Fitting an antibody to the charged face of a HicA toxin

A surface that mixes arginines, glutamates and small nonpolar patches is an awkward thing to bind. Each buried charge gives up water and needs a partner, yet a group that suits one residue may repel its neighbor. That was the problem posed to an antibody Fv by this target, a bacterial HicA family toxin from a type II toxin-antitoxin system. All structures and binding outcomes here were computed rather than measured.

Target sequence: MPLKPLHFREVIRKLEAAGFEEISQKGSHVKFGKSTDEGTLTAIVPRYREITIGTLGSILRQAGISVEEFNAL

Starting design: VH: QVQLVQSGAEVKKPGASVKVSCKASGYISIYDRIHWVRQAPGQGLEWMGRIIPYYGFAKYNEKFKGKATMTSDTSASTAYMELSSLRSDDTAVYYCARDDYLTWAMDYWGQGTTVTVSS VL: DIVMTQSPSTLSASVGDRVTITCKASQSVDIEVAWYQQKPGKAPKLLISDASNLASGVPSRFSGSGSGTEFTLTISSLQPDDFATYFCQQLGIRSFTFGQGTKLEIK

Predicted structure:
Amino acid sequence: MPLKPLHFREVIRKLEAAGFEEISQKGSHVKFGKSTDEGTLTAIVPRYREITIGTLGSILRQAGISVEEFNAL
Amino acid sequence: QVQLVQSGAEVKKPGASVKVSCKASGYISIYDRIHWVRQAPGQGLEWMGRIIPYYGFAKYNEKFKGKATMTSDTSASTAYMELSSLRSDDTAVYYCARDDYLTWAMDYWGQGTTVTVSS
Amino acid sequence: DIVMTQSPSTLSASVGDRVTITCKASQSVDIEVAWYQQKPGKAPKLLISDASNLASGVPSRFSGSGSGTEFTLTISSLQPDDFATYFCQQLGIRSFTFGQGTKLEIK
Repeated sequence: MPLKPLHFREVIRKLEAAGFEEISQKGSHVKFGKSTDEGTLTAIVPRYREITIGTLGSILRQAGISVEEFNAL
Repeated sequence: QVQLVQSGAEVKKPGASVKVSCKASGYISIYDRIHWVRQAPGQGLEWMGRIIPYYGFAKYNEKFKGKATMTSDTSASTAYMELSSLRSDDTAVYYCARDDYLTWAMDYWGQGTTVTVSS
Repeated sequence: DIVMTQSPSTLSASVGDRVTITCKASQSVDIEVAWYQQKPGKAPKLLISDASNLASGVPSRFSGSGSGTEFTLTISSLQPDDFATYFCQQLGIRSFTFGQGTKLEIK
């Protein structure tokens, strides 16, 4: 299943379901974090009504989430 | 049709605790978030925090950390909020509300639970 | 935290009047504002999401506008059912801050 553009609120709901929680917010960007045995994963989500596929790819790489895992969330 | 039904009114003495329930009828999604909102007599609405009931993930307004504890029981479709070390200024109506998946606006509200703290 | 400041605190008006309630955010919230109506002894009812999107079942005489730091709720022709308290709310990730409320009273 390929990625598709999503509203930032949908992205945030999926990250929260994956155990991420908000750490900080600067302007339109929100930093999320999740503690793991191997350290803290972080991802930055812009508060855009449409997050492009390219930006989603970056968020997922930062979060350590595969496309398959993200689409299943 | 989603409905949120809260537990009944409570009268407590200072120092006690109270646990308010919020039972959802209808469909509950793994994405649903239940918010808790306080309204003291004659006052406005004050956001206390929210929980994602399916996972038990809670986030609190800093003002209520240590005062409020939010939990859930997914098998009962129920969210809970416990208030500890009650004081007279904790007297208020406490609402639960579910936000909309996409807009995050609170489109479904419980009827409210009045908690009265008096000597 | 973001502070939402409503004005006026109380508004007296007559049936048929056009009324406007203002909400100001302490910093930009883009369009991420909701409006609620609350009658005595009742839970709040959602009117508007994302500054201007009318919620299902809300009469078209209600409208919202604004972006950034200033937002308005307008009732184009006041009806008897509209006398209530109105709240704006910032729809955040960290917090969901309400304005202090505007009580709309019959003149």

HC and LC mark the antibody's heavy and light chains, and residues without a chain label belong to the target. Numbering runs sequentially along each chain.

Round 1 tried HC R50V + HC W104M. HC R50 had formed a salt bridge with E16, while HC W104 lay against R9 and I12. Relative to the start, predicted binding was far worse. The variant could not be placed reliably on the target, but losing both a charge pair and a broad ring was a plausible cause.

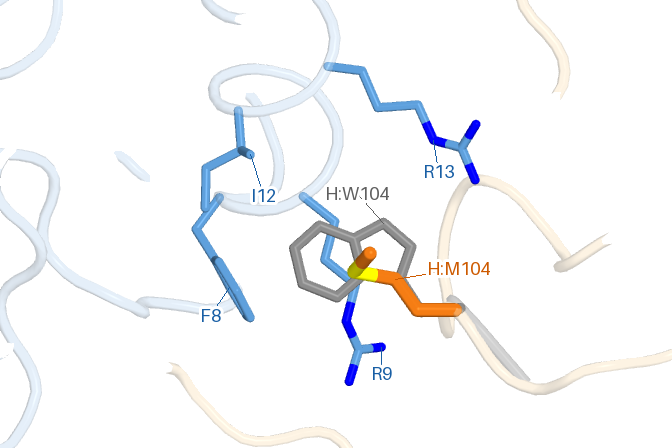
HC W104M overlaid on the earlier pose near R9 and I12, with the old side chain gray, the new one orange and target residues blue. Here and below, any dashes link polar atoms that lie close in one sampled model; only those that persist from model to model count as bonds in the text.

Round 2 made HC D99L + HC Y101I. The aspartate had paired with R13, and the tyrosine had touched E10 and R13. The model put affinity far lower and offered no dependable pose. Leucine may have left R13 without a countercharge.

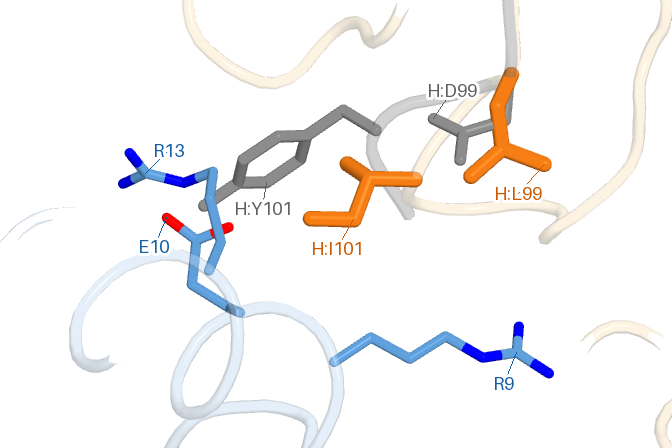
HC D99L + HC Y101I near R9, E10 and R13.

Round 3, LC E32K + LC L91W, replaced an acidic partner of R47 and a leucine that grazed R9 and R47. Predicted affinity went sharply down. The pose was uncertain, though lysine beside arginines would be expected to cause repulsion.

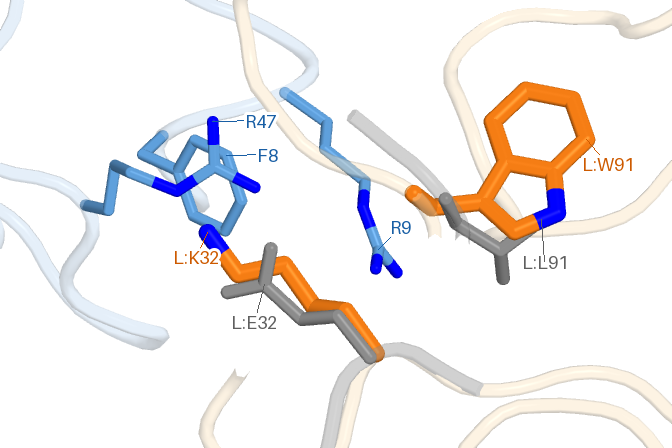
LC E32K + LC L91W overlaid on the earlier pose near F8, R9 and R47.

Round 4, HC W104Y + LC E32H, changed the ring over R9 and I12 and the acid facing R47. The variant showed greatly reduced binding in the model, with no settled placement. Perhaps tyrosine covered too little surface, or a mostly neutral histidine could not stand in for an acid.

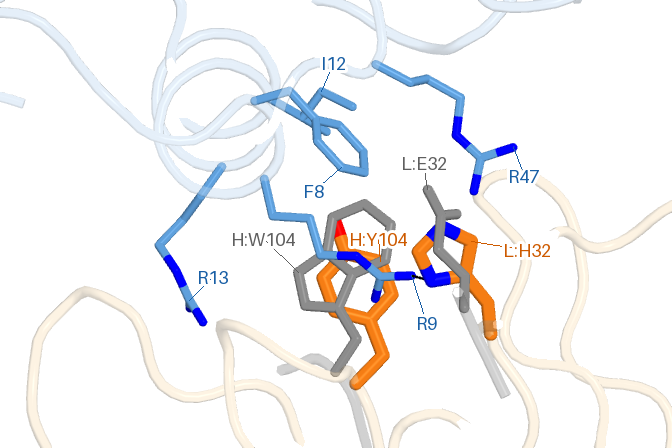
HC W104Y + LC E32H near R9, I12 and R47.

Round 5, HC Y101F + LC E32R, took the hydroxyl off the ring beside E10 and R13 and reversed the charge facing R47. It looked like a large step backward in the prediction. No trustworthy pose emerged, but charge reversal was again a suspect.

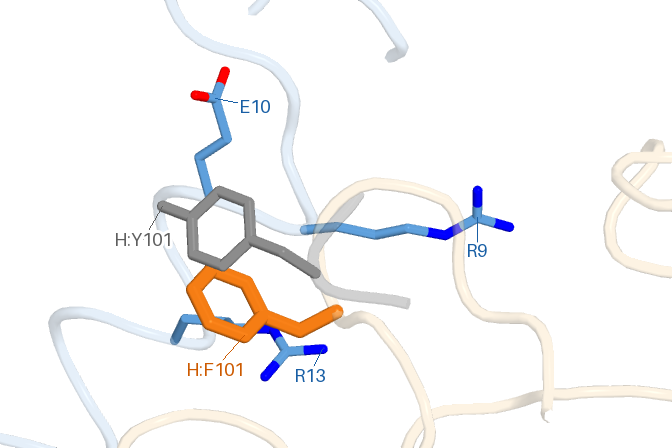
HC Y101F overlaid on the earlier pose near E10 and R13.

Round 6 tried HC Y55V + HC W104Q, where the tyrosine had rested on A17 and the tryptophan on R9 and I12. Against the start, still the current lead, the computed outcome was a heavy loss. The contacts were unresolved, though both replacements offered less packing surface.

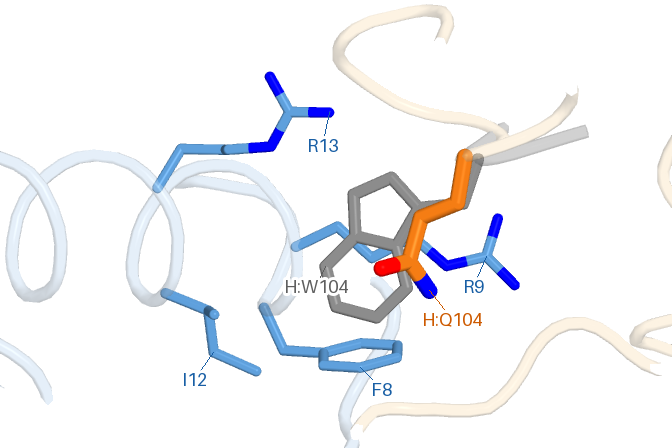
HC W104Q near R9 and I12.

Round 7 made HC I30K + LC E32D. The isoleucine had no lasting contact, and the glutamate had paired with R47. This variant was predicted to bind better and became the current lead. HC K30 hydrogen-bonded to the A72 backbone and touched L73, while LC D32 formed salt bridges with R9, R47 and R49. The shorter acid may have sat well among the arginines, but either substitution could have supplied the gain.

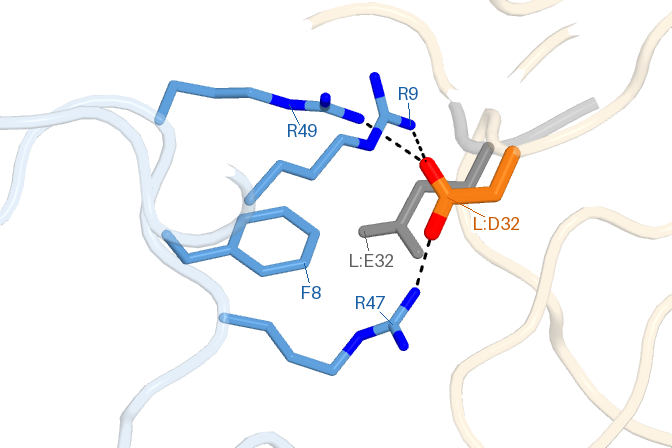
LC E32D near R9, R47 and R49.

Round 8, HC F57N + LC D32E, removed a ring lying on G19 and lengthened the acid among those arginines. The model left affinity about where it was, so the current lead stayed. HC N57 only brushed E16, and LC E32 paired with R47 alone. The wider network of salt bridges was apparently dispensable here, unless the substitutions offset each other.

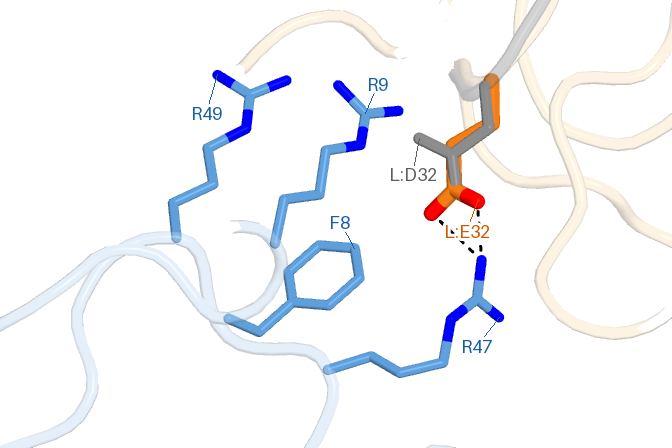
LC D32E near R9, R47 and R49.

Round 9, HC D99P + HC Y101N, changed the acid paired with R13 and the ring against E10 and R13. Predicted affinity fell steeply. HC N101 still touched R13, but HC P99 made no stable contact, and the backbones of HC Y31 and HC D100 lost their hydrogen bonds to R13. The acid and ring may normally have held that arginine in position.

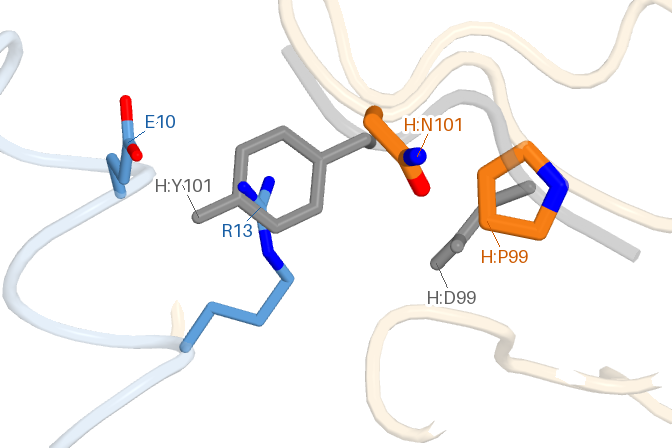
HC D99P + HC Y101N near E10 and R13.

Round 10 tried HC Y55W + HC K59Y, replacing a tyrosine on A17 and a lysine paired with E22. The variant showed improved binding in the model and became the current lead. HC W55 covered A17 and G19 and hydrogen-bonded to the backbone of E16 and A17, while HC F57 extended onto F20 and E21. HC Y59 scarcely reached E22, so better coverage of the helix end probably outweighed the lost salt bridge.

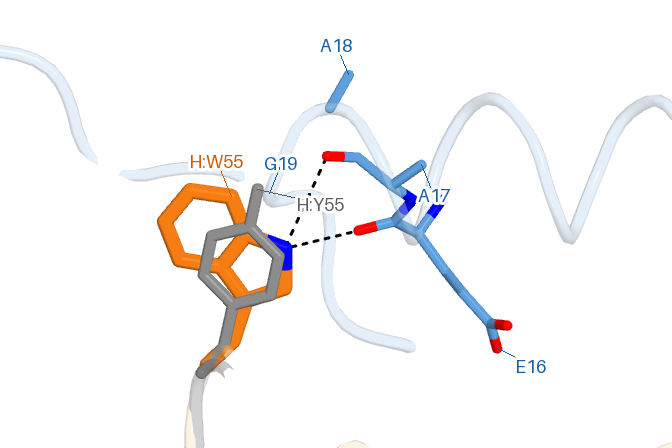
HC Y55W near E16, A17 and G19, with the old binder overlaid on the new pose.

Round 11 applied HC F57N + LC D32E to this new lead, where the phenylalanine spanned G19, F20 and E21 and the aspartate paired with R9. In the prediction it looked like a major setback. HC N57 hydrogen-bonded to the E16 backbone, and LC E32 touched F8 and paired with R9 and R47. The same substitutions had been neutral earlier, and a likely difference was that the ring now had more packing to lose.

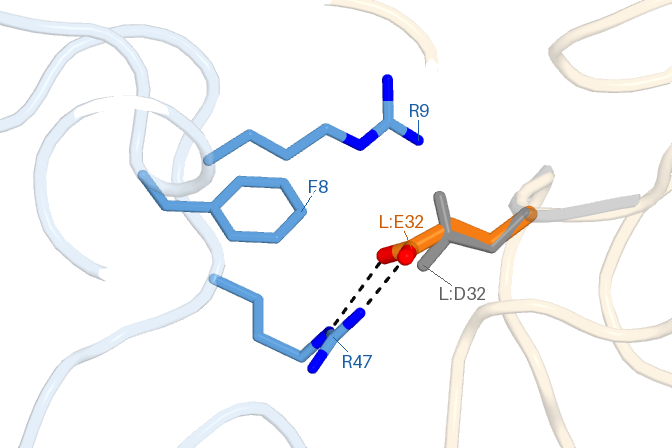
LC D32E near F8, R9 and R47, with the old binder overlaid on the new pose.

Round 12 made HC Y31Q + HC Y101I. Both tyrosines had bonded to R13 through their backbones, with HC Y31 also lying against A17 and L73. The computed result was a large loss. HC Q31 kept its hydrogen bond but lost the packing, while HC I101 touched R13 without the bond. LC I93 also left F8, I12 and V30, suggesting a shift across the interface.

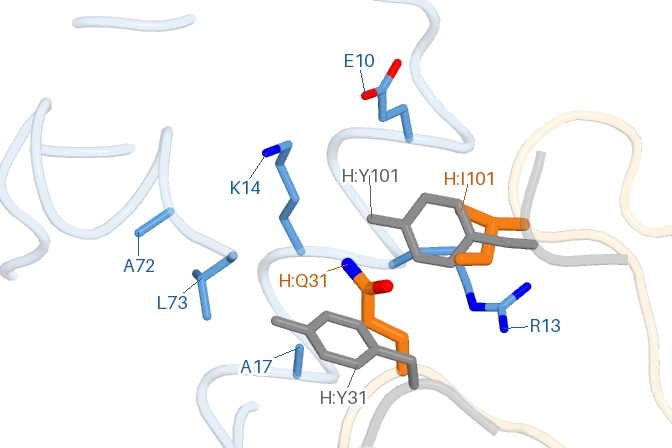
HC Y31Q + HC Y101I near R13, A17 and L73.

Round 13, HC F57K + LC I93R, replaced the ring over G19 to E21 and an isoleucine tucked against F8, I12, V30 and R47. Relative to the current lead, predicted binding was worse. HC K57 lay on A17 and G19, and LC R93 moved to Q25. The largely nonpolar patch beside R47 probably made a poor home for another positive charge.

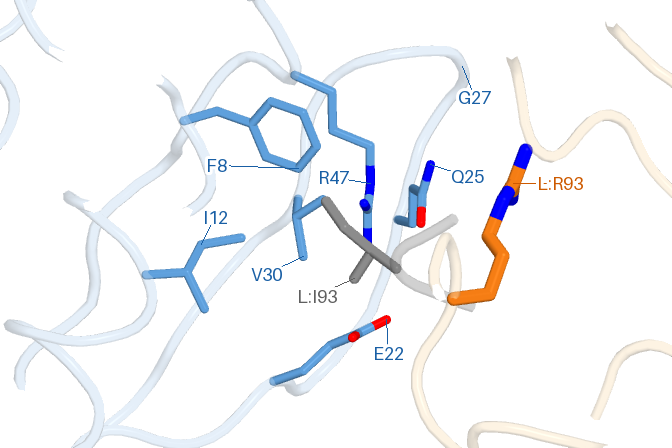
LC I93R near I12, Q25, V30 and R47.

Round 14 tried HC A58T + HC Y59K, at positions that had only skimmed E21 and E22, respectively. The model put affinity higher, and this became the current lead. HC T58 had no consistent contact, while the restored lysine formed a salt bridge with E22 and hydrogen-bonded to its backbone. LC I93 and LC R94 also closed onto E22, although HC R50 lost its pairing with E16. The lysine seemed the likelier contributor, but it was not tested alone.

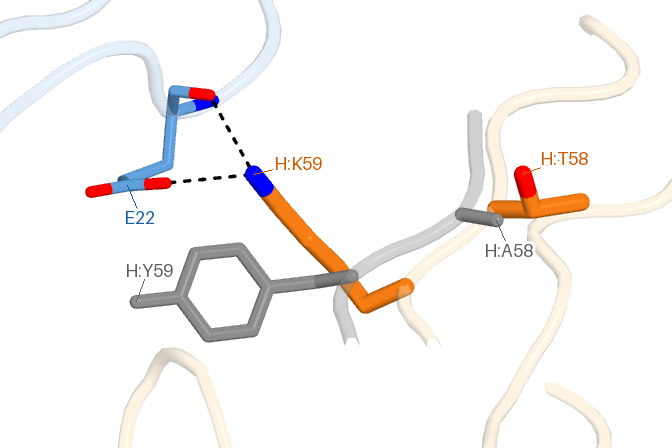
HC A58T + HC Y59K near E22.

Round 15 made HC W104M + LC R94L. The tryptophan had covered R9 and I12, and the arginine had engaged E22 and the I23 backbone. Predicted affinity dropped sharply. HC M104 reached only R9, while LC L94 touched E22 and Q25 without polar bonds. Lost coverage and lost charge pairing could both have mattered.

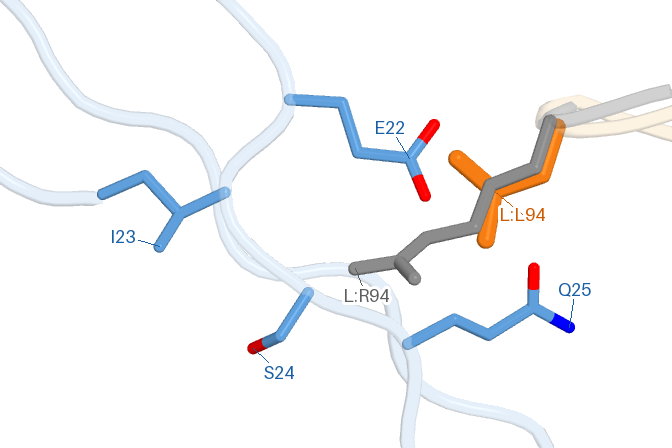
LC R94L near E22, I23 and Q25.

Round 16, HC R33K + HC D99R, changed salt bridge partners of E16 and R13, respectively. The variant showed much weaker binding in the model. HC K33 still paired with E16, but HC R99 found no regular partner, and HC Y31 lost its bond to R13. As in rounds 2 and 9, removing the acid beside R13 was a plausible cause.

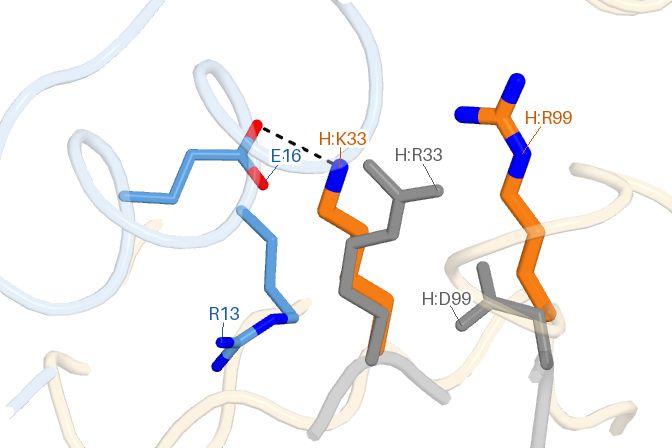
HC R33K + HC D99R near R13 and E16.

Round 17 tried HC I52D + HC D107E. The isoleucine had leaned on E16, and the aspartate had no persistent contact. The prediction looked like a wash, and the current lead stayed. HC D52 put a negative charge near E16, but HC R50 regained its salt bridge there, perhaps offsetting the repulsion.

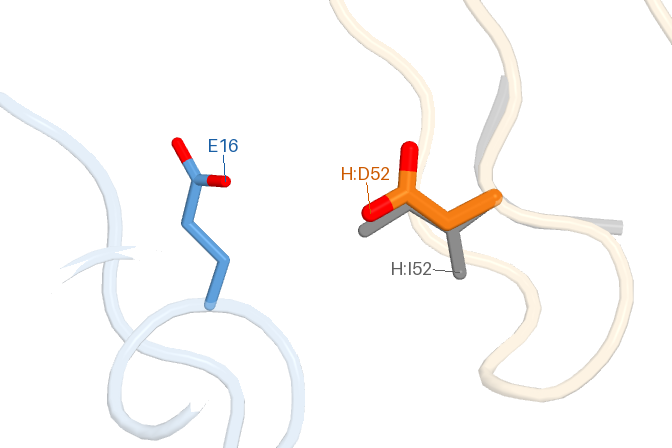
HC I52D near E16, with the old binder overlaid on the new pose.

Round 18 made HC K30W + HC W55M. The lysine had touched A17, and the tryptophan had covered A17 to G19 while bonding to the target backbone. Against the current lead, the computed outcome was a loss. HC W30 reached A17 and L73, but HC M55 hardly met the helix end, probably because methionine lacks both the flat ring and its hydrogen bond donor.

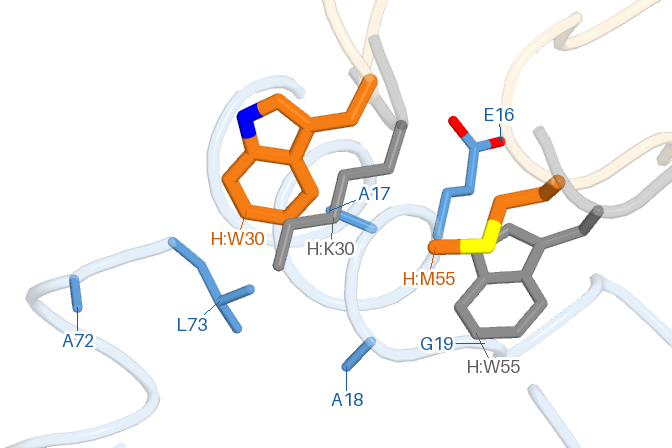
HC K30W + HC W55M near E16, A17, G19 and L73.

The best design overall came from round 14. It carried HC I30K + HC Y55W + HC A58T + LC E32D and was predicted to bind far better than the start, with a confidently modelled interface.

Final design: VH: QVQLVQSGAEVKKPGASVKVSCKASGYISKYDRIHWVRQAPGQGLEWMGRIIPYWGFTKYNEKFKGKATMTSDTSASTAYMELSSLRSDDTAVYYCARDDYLTWAMDYWGQGTTVTVSS VL: DIVMTQSPSTLSASVGDRVTITCKASQSVDIDVAWYQQKPGKAPKLLISDASNLASGVPSRFSGSGSGTEFTLTISSLQPDDFATYFCQQLGIRSFTFGQGTKLEIK

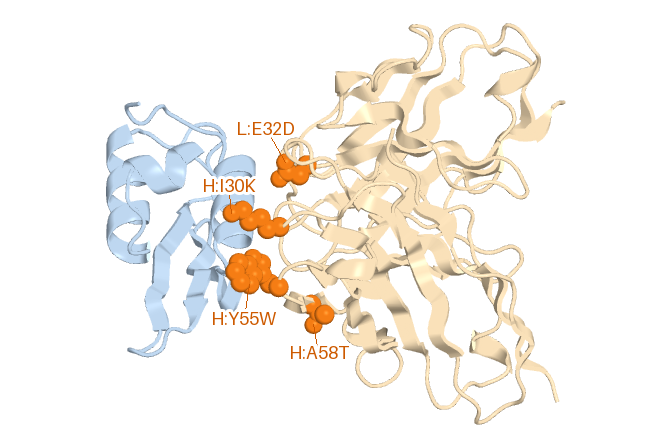
The final complex, with the target pale blue, the binder pale orange and side chains that differ from the start as orange spheres.

For this target, the predictions favored matching charge patch by patch. Acids faced the arginines, with HC D99 at R13, LC D32 at R9 and R47, LC D50 at R9 and LC D30 at R49. Bases faced the glutamates, with HC R33 at E16 and both HC K59 and LC R94 at E22. Between them, the predictions favored broad rings: HC W104 over R9 and I12, HC Y31 and HC Y101 around R13, and HC W55 and HC F57 across the helix end and the stretch after it. Nonpolar LC I93 suited the patch at I12 and V30.

Since substitutions came in pairs, each position's share remained an inference. The changes to avoid, on these predictions, were removing the acid at HC 99 or LC 32, shrinking the interface rings, putting a positive charge at LC 93 and taking one away at LC 94.